The target is a Type II toxin-antitoxin system RelB/DinJ family antitoxin from Coriobacteriia.

Target sequence: MANSNVTIRIDDELKKQADEMFDELGMSFTTAVNVFVKQALREGALPFEVTLHPRGRTAYDYATEDLPAK

Starting minibinder, the first working design: GETEVTISIQLDDEMLRRLRRNPERIERLARKADRLAERFARKAGGGSGDEKKIAIVAIIISKTLIELIAIARRRS

Co-folded model of the target and the binder:
């Protein structure tokens, strides 16, 4: 396990809105980014797509995103 | 304007291997996040707060993944 320090440049207003949203979830900015990024790396998929659809993401969405070239 | 945010990301060995072994797959995921952010940013201008939240998260995920790939490439 290793820590990587990642620096991103984001719009001031975007950062403020993100802080407000993550505060609603009881998370710091850093904690929230770790959760989302780690999940994306583990699953190879975007986690928020699952919550957008009332019925959830289909297996088709994951398969087409992750299909190998061969 | 813009602000710089430094985030300490704790990666286990499996995540590090995925970044190093197949960065193109992770890059495609970041590009998907960018596309979703653009789509939902347009709707957020006239739409629900949930669409705005999705756009925000997508942008942050995309930027973070791209920087992680760059770090992994420099250390490989």
């Amino acid at each position: 396990m290793a820590n990587s320090n990642v620096t991103i440049r984001i719009d001031d207003e975007l950062k403020k809105q993100a802080d407000e949203m993550f505060d609603e979830l009881g998370m710091s900015f850093t904690t929230a980014v770790n959760v989302f990024v780690k999940q994306a790396l583990r699953e190879g998929a975007l986690p928020f797509e699952v919550t957008l659809h009332p019925r959830g993401r289909t297996a088709y969405d994951y398969a087409t995103e992750d299909l190998p070239a061969k | 304007g813009e602000t710089e945010v430094t985030i300490s990301i704790q990666l286990d060995d499996e995540m590090l291997r995925r970044l190093r072994r197949n960065p193109e797959r992770i890059e495609r995921l970041a590009r998907k996040a960018d596309r979703l952010a653009e789509r939902f940013a347009r709707k957020a201008g006239g739409g629900s707060g949930d669409e705005k939240k999705i756009a925000i998260v997508a942008i942050i995920i995309s930027k973070t993944l791209i920087e992680l790939i760059a770090i992994a490439r420099r250390r490989s």

Every structure and every change in binding described here came from a computational model judging predicted interfaces; nothing was measured in a laboratory.

## Candidate 1

The first candidate carried the edits L19I, R35L and I60A. Against the working design, the predicted effect was negative, so the starting sequence stayed. On the binder's third helix, I60 had sat against the target's F22, F29 and V33; A60 kept F29 and V33 but lost F22. Alanine is much smaller than isoleucine, which may have left this greasy patch underfilled. I19 still met the target's L41, and position 35 touched nothing before or after.

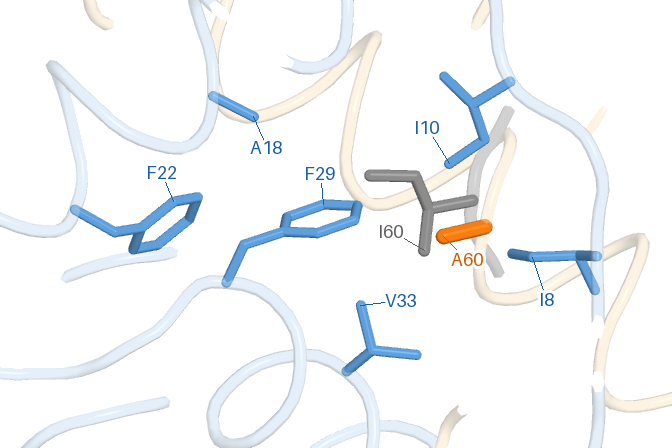
Close-up of I60A, with the old side chain in gray, the new one in orange and target residues including F22, F29 and V33 in blue. The close-ups each come from a single predicted structure, whose polar contacts are dashed; a bond that most other predictions lack is treated as absent in the text.

## Candidate 2

Next came I9T, D12I and L65V. The predicted effect was strongly negative, and the working design was kept. In that design, I9 on the binder's strand paired backbone to backbone with target S4 and lay on V6 and N34. D12, in the loop after the strand, formed a salt bridge with target R42, while L65 rested on L41. The model could not place this variant with confidence, so there were no new contacts to compare. One likely factor is that isoleucine has no charge to offer R42.

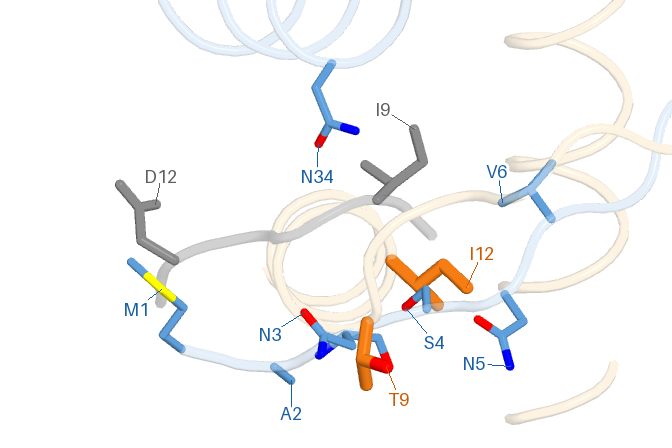
Close-up of I9T and D12I, the variant laid onto the earlier design's pose, with target residues including S4, V6 and N34.

## Candidate 3

This candidate combined G1S, I9Q and L36R. The predicted effect was positive, and all three edits were carried forward. At the start of the strand, S1 kept the backbone pairing with target D12 and added a side-chain hydrogen bond to it. Q9 kept its backbone pairing with S4, gave up V6, and gained V37 plus a hydrogen bond to N34. R36, on the second helix, still lay against F48. Glutamine's polar side chain probably suited N34 better than isoleucine's, though the three edits were never separated.

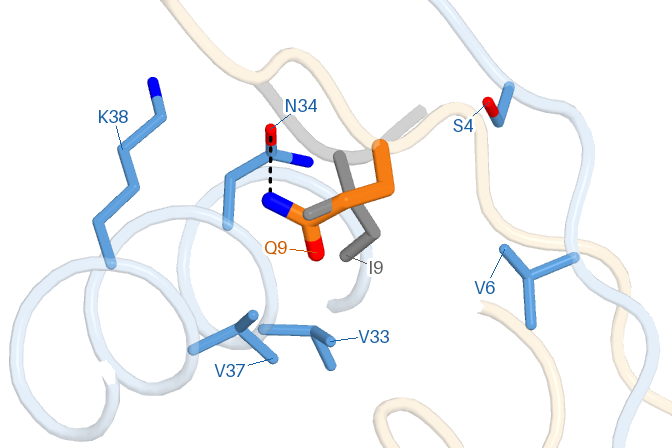
Close-up of I9Q, with target residues including S4, N34 and V37.

## Candidate 4

E4L, L19A, D50G and A55I were tried together. The predicted effect was strongly negative, and none was kept. E4, on the binder's strand, had touched target T7 and R9 and formed a salt bridge with R9. L4 still touched both, but an uncharged leucine cannot make that bridge, which may be part of the cost. A19 held on to L41, I55 lost its predecessor's contact with F48, and position 50 faced no target residue either way. Elsewhere, Q9 lost its hydrogen bond to N34.

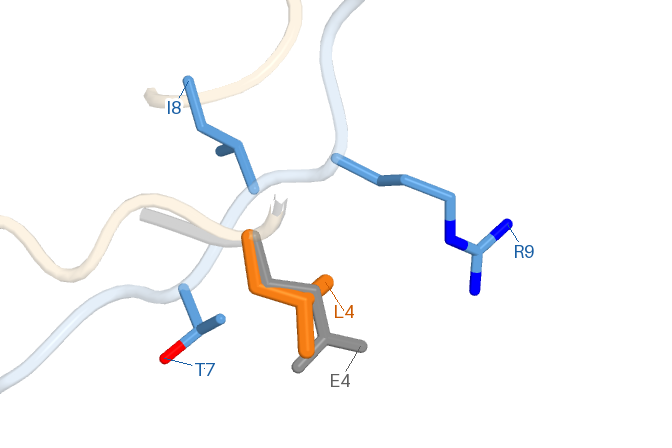
Close-up of E4L, with target residues T7, I8 and R9.

## Candidate 5

The edits here were Q9E, K52R and L68M. Again the predicted effect was strongly negative, and the working design stood. Where Q9 had paired with target S4, bonded to N34 and rested on V37, E9 kept only marginal contact with S4 and N34. The backbone hydrogen bonds from S8 and Q10 to N34 disappeared too. R52 gained a hydrogen bond to Q17, and M68 moved from V6 to V37. Glutamate is close to glutamine in size, so its negative charge is the likelier problem at position 9.

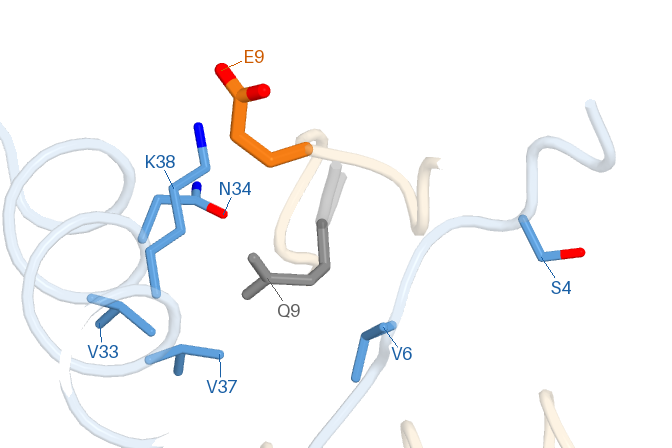
Close-up of Q9E, with target residues including S4, N34 and V37.

## Candidate 6

T3I, S8P and I61T followed. The predicted effect was strongly negative, and all three were dropped. The backbone pairing of position 3 moved from target I10 to I8, and that of S1 from D12 to I10, so the strand had slid along its partner. I3 did gain side-chain contact with I10, K15 and F29. P8 lost S8's hydrogen bonds to N3 and N34, and T61 lost V37. Proline's ring limits backbone hydrogen bonding, which may have helped to unsettle the strand.

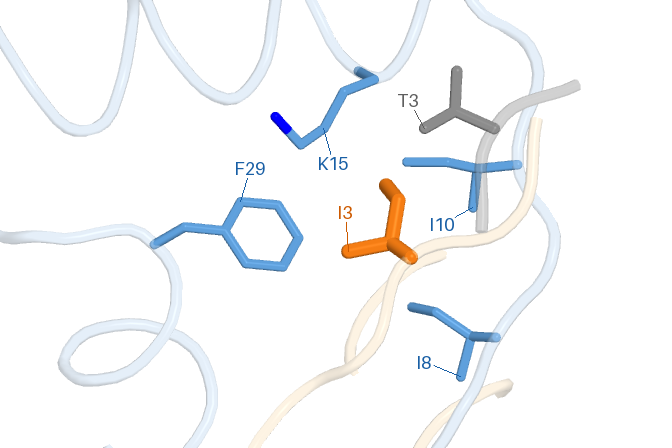
Close-up of T3I, the old binder laid onto the new pose, with target residues I8, I10, K15 and F29.

## Candidate 7

T3I returned, now with E2M, M15E and D50L. The predicted effect was positive, and the four edits joined the working design. This time I3 kept its pairing with target I10 and lay on I10, D12 and K15. M2 gave up E2's salt bridge with R9 but spread over R9, I10 and D11. On the first helix, E15 replaced M15's contact with L41 by salt bridges to K38 and R42. A negative side chain between two positive ones is a plausible source of gain, though no edit was isolated. L50 had no target partner.

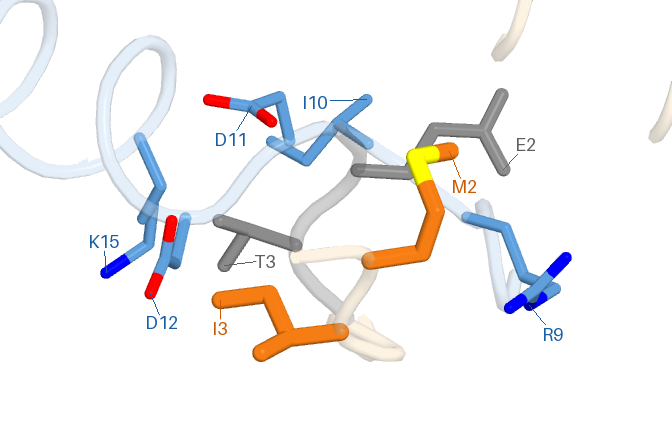
Close-up of T3I and E2M, with target residues R9, I10, D11, D12 and K15.

## Candidate 8

This one brought D13S, I26V, A37K and I56V. The predicted effect was strongly negative, and the working design was unchanged. On the third helix, I56 had covered target L14, Q17, A18 and M21; V56 kept the first three and lost M21, as might be expected of a smaller side chain. K37, on the second helix, lost A37's contact with F48. V26 sat a little more firmly on L41, and S13 grazed M1 just as D13 had.

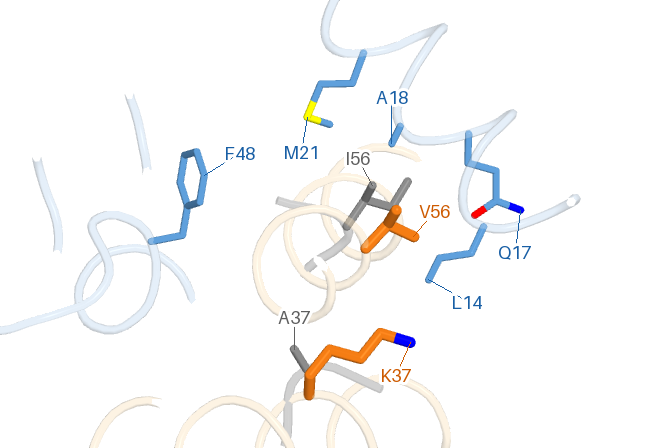
Close-up of I56V and A37K, with target residues L14, Q17, A18, M21 and F48.

## Candidate 9

L11W, R17W and K53F put three aromatic residues into the binder. The predicted effect was strongly negative, and none was kept. Local contacts had actually grown: W11 kept its backbone pairing with target A2 and its hold on L41, adding K38 and a hydrogen bond to S4, while F53 reached F22, L25 and F36 as well as M21. W17 met nothing. Yet Q10 lost its backbone hydrogen bond to N34, and Q9 lost V37. Tryptophan's bulk may have disturbed the strand, but the contacts do not settle the matter.

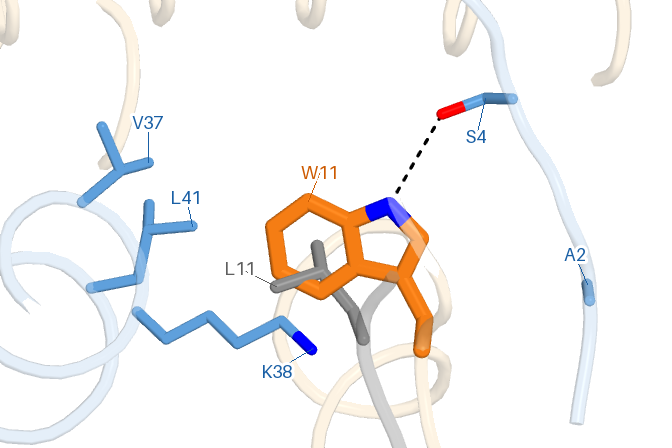
Close-up of L11W, with target residues A2, S4, V37, K38 and L41.

## Candidate 10

V5K, Q10R, R25E and I60R came next. The predicted effect was strongly negative, and the working design held its place. V5 had paired with target I8 and covered I10, K15 and F29; I60 had lain on L14, F29 and V33. Q10 touched N3 and made backbone hydrogen bonds to N34 and K38, while R25 had no partner. The variant had no trustworthy placement, so its contacts explain nothing. Still, charged side chains at 5 and 60 would probably sit poorly among greasy residues.

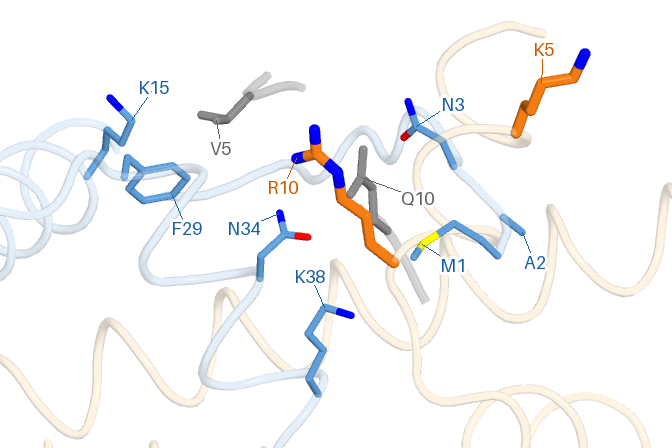
Close-up of V5K and Q10R, the variant laid onto the earlier design's pose, with target residues including K15, F29, N34 and K38.

## Candidate 11

The edits were S8L, D13Y, R17L and E67D. The predicted effect was strongly negative, and all were set aside. S8, on the strand, had joined target N3 through its side chain and N34 through its backbone. D13 only brushed M1, R17 touched nothing, and E67 rested on V6. Here too the model gave no dependable pose. Leucine cannot make serine's side-chain hydrogen bond, which is one possible weakness among four edits.

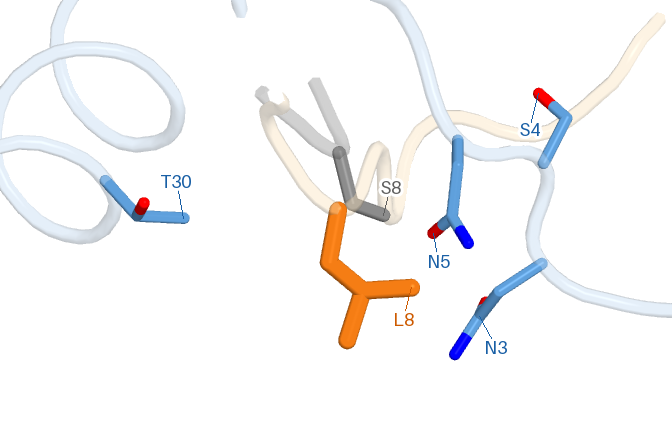
Close-up of S8L, with target residues N3, S4, N5 and T30.

## Candidate 12

V5Y, S8N, V57F and A58K were combined. The predicted effect was strongly negative, and the working design remained. Y5 kept the pairing with target I8 but lost I10. N8 exchanged a hydrogen bond to N3 for one to N5. F57 spread across M21, F29, A32, V33 and F36, and K58 touched F48 and L52. Meanwhile S1 lost its backbone hydrogen bonds to D11 and D12. The larger aromatic rings may have crowded the interface, despite the added contacts.

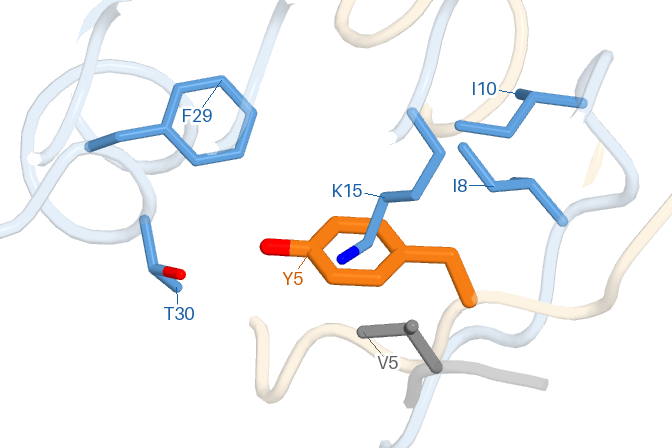
Close-up of V5Y, with target residues I8, I10, K15, F29 and T30.

## Candidate 13

S1H, E4I and L68M made up this candidate. The predicted effect was negative, and nothing was carried forward. H1 kept the backbone pairing with target D12 and the backbone hydrogen bond to D11, but lost S1's side-chain bond to D12. I4 still met R9 but no longer T7. M68 kept V6 and added V37. Isoleucine has no charge to complement R9, which may have counted against it.

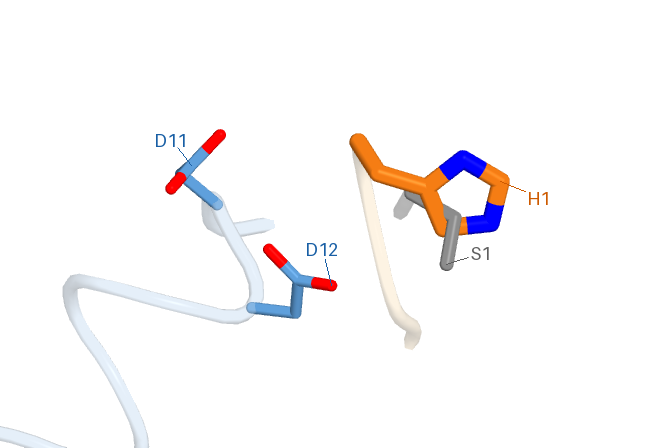
Close-up of S1H, with target residues D11 and D12.

## Candidate 14

Then came I7F, I54K and V57I. The predicted effect was positive, and all three entered the working design. In mid-strand, F7 kept its predecessor's pairing with target V6 and its contacts with I8, F29, T30 and V33, and now lay on V6 as well. K54 exchanged F48 for Y60, and I57 exchanged F22 for M21 while keeping F36. Phenylalanine's larger, greasy ring probably filled the space at position 7 better, though its share of the gain is unknown.

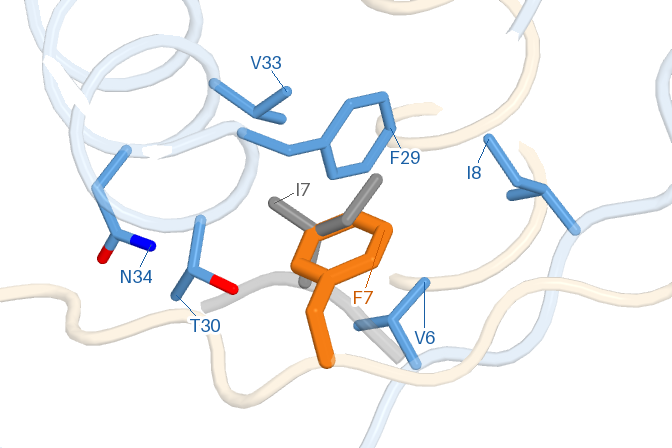
Close-up of I7F, with target residues including V6, I8, F29, T30 and V33.

## Candidate 15

S8K, E14L and A55P were introduced together. The predicted effect was strongly negative, and the working design stayed. K8 retained the backbone hydrogen bond to target N34. L14, on the first helix, barely met R42, where E14 had formed a salt bridge; losing that charge pair is a reasonable suspect. P55 lost a faint contact with F48, and Q9 lost both N34 and V37.

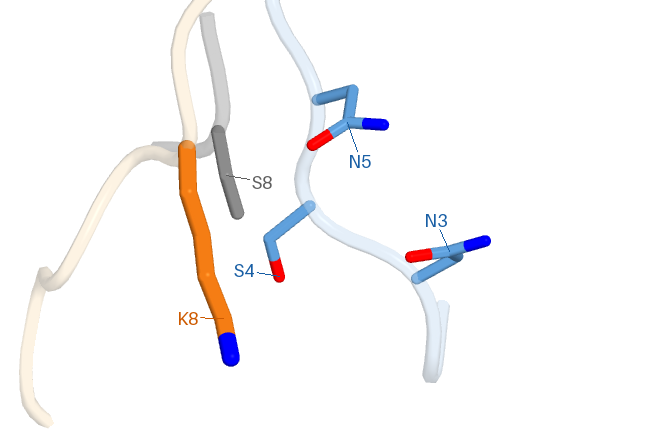
Close-up of S8K, with target residues N3, S4 and N5.

## Candidate 16

This candidate held D12R, K54R and L68Q. The predicted effect was strongly negative, and no edit was retained. D12's salt bridge with target R42 vanished, and R12 found no partner, plausibly because two positive charges repel. R54 lost Y60, whereas Q68 stayed on V6. E15 also lost its salt bridge with K38.

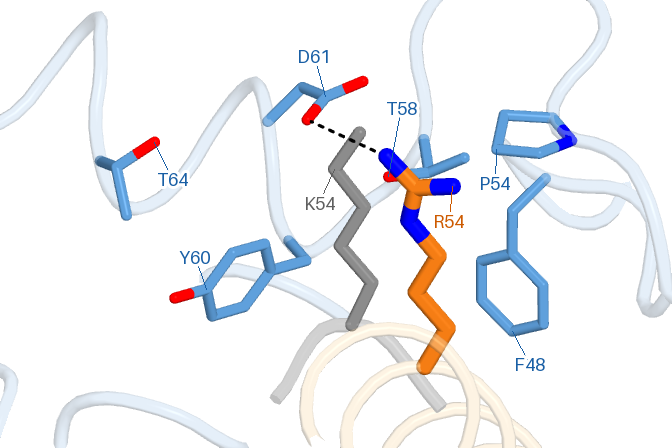
Close-up of K54R, with target residues including F48, Y60 and T64.

## Candidate 17

S1N, R18Q and I59W were next. The predicted effect was negative, leaving the working design as it was. N1 lost S1's side-chain hydrogen bond to target D12. R18, on the first helix, had bonded to the backbone of R42; Q18 merely grazed L41, perhaps because glutamine is shorter. W59 lay on L14, which I59 had only brushed.

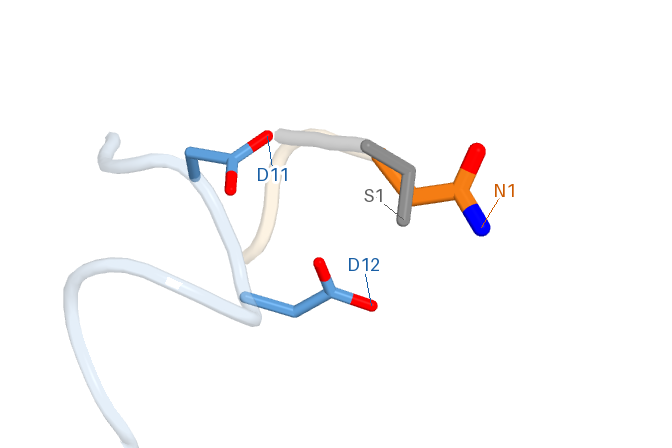
Close-up of S1N, with target residues D11 and D12.

## Candidate 18

The edits were S8P, L11P, E51A and T64V. The predicted effect was strongly negative, and the working design survived. S8 had a backbone hydrogen bond to target N34, and L11 paired with A2 and lay on L41. The binder's T64 met V37, while E51 met nothing. No reliable pose emerged, but two prolines probably weakened the strand's capacity for backbone pairing.

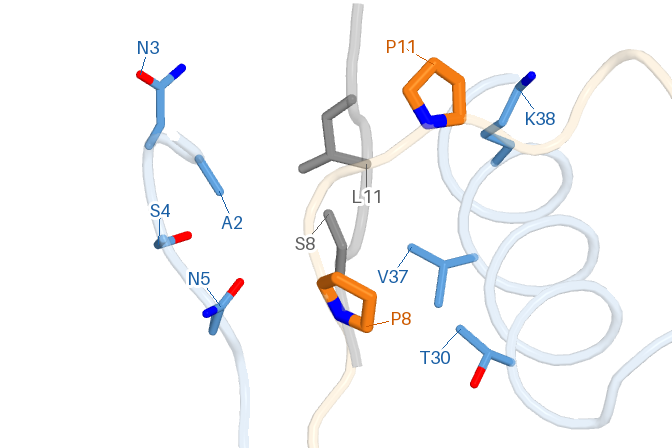
Close-up of S8P and L11P, with target residues including A2, S4, N34's neighbor-side residues V37 and K38, and T30.

## Where the design ended

The best design was the one formed at candidate 14. Against the start, its predicted effect was strongly positive.

Final sequence: SMIEVTFSQQLDDEELRRLRRNPERIERLARKADRRAERFARKAGGGSGLEKKKAIIAIIISKTLIELIAIARRRS

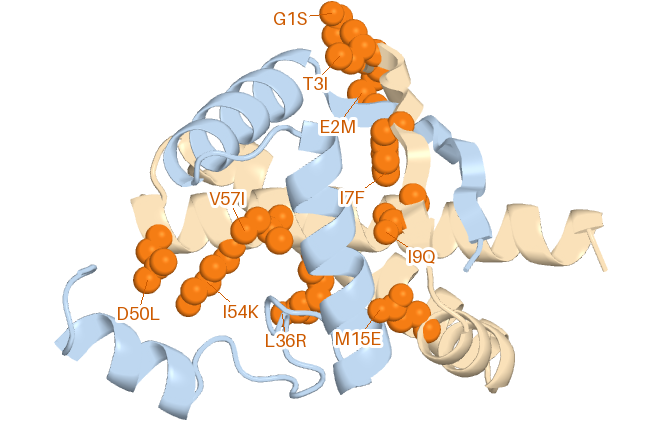
The whole final complex, target pale blue and binder pale orange, with side chains that differ from the start shown as orange spheres.

## What this target wants

The predictions favor a binder strand that pairs cleanly with target residues 2 to 12. Within it, positions 5 and 7 want greasy side chains: valine stayed at 5, and phenylalanine came in at 7. Position 9 favors neutral, polar glutamine beside N34; threonine and glutamate both appeared in poorer candidates. Serine is the safest choice at 8, since proline, leucine, asparagine and lysine all came with strongly negative predictions, though never alone. Serine also held position 1 against histidine and asparagine.

Around K38 and R42, the predictions favor acids at 12, 14 and 15. On the third helix, isoleucine at 56 and 60 suits the greasy surface around L14, M21, F29 and V33; trimming either, or charging 60, accompanied losses. Avoid prolines in the strand, and do not assume that more contacts mean a better design. Because edits traveled in groups, these are leanings rather than proven rules. T3I shows why: it appeared in one poor candidate and one good one.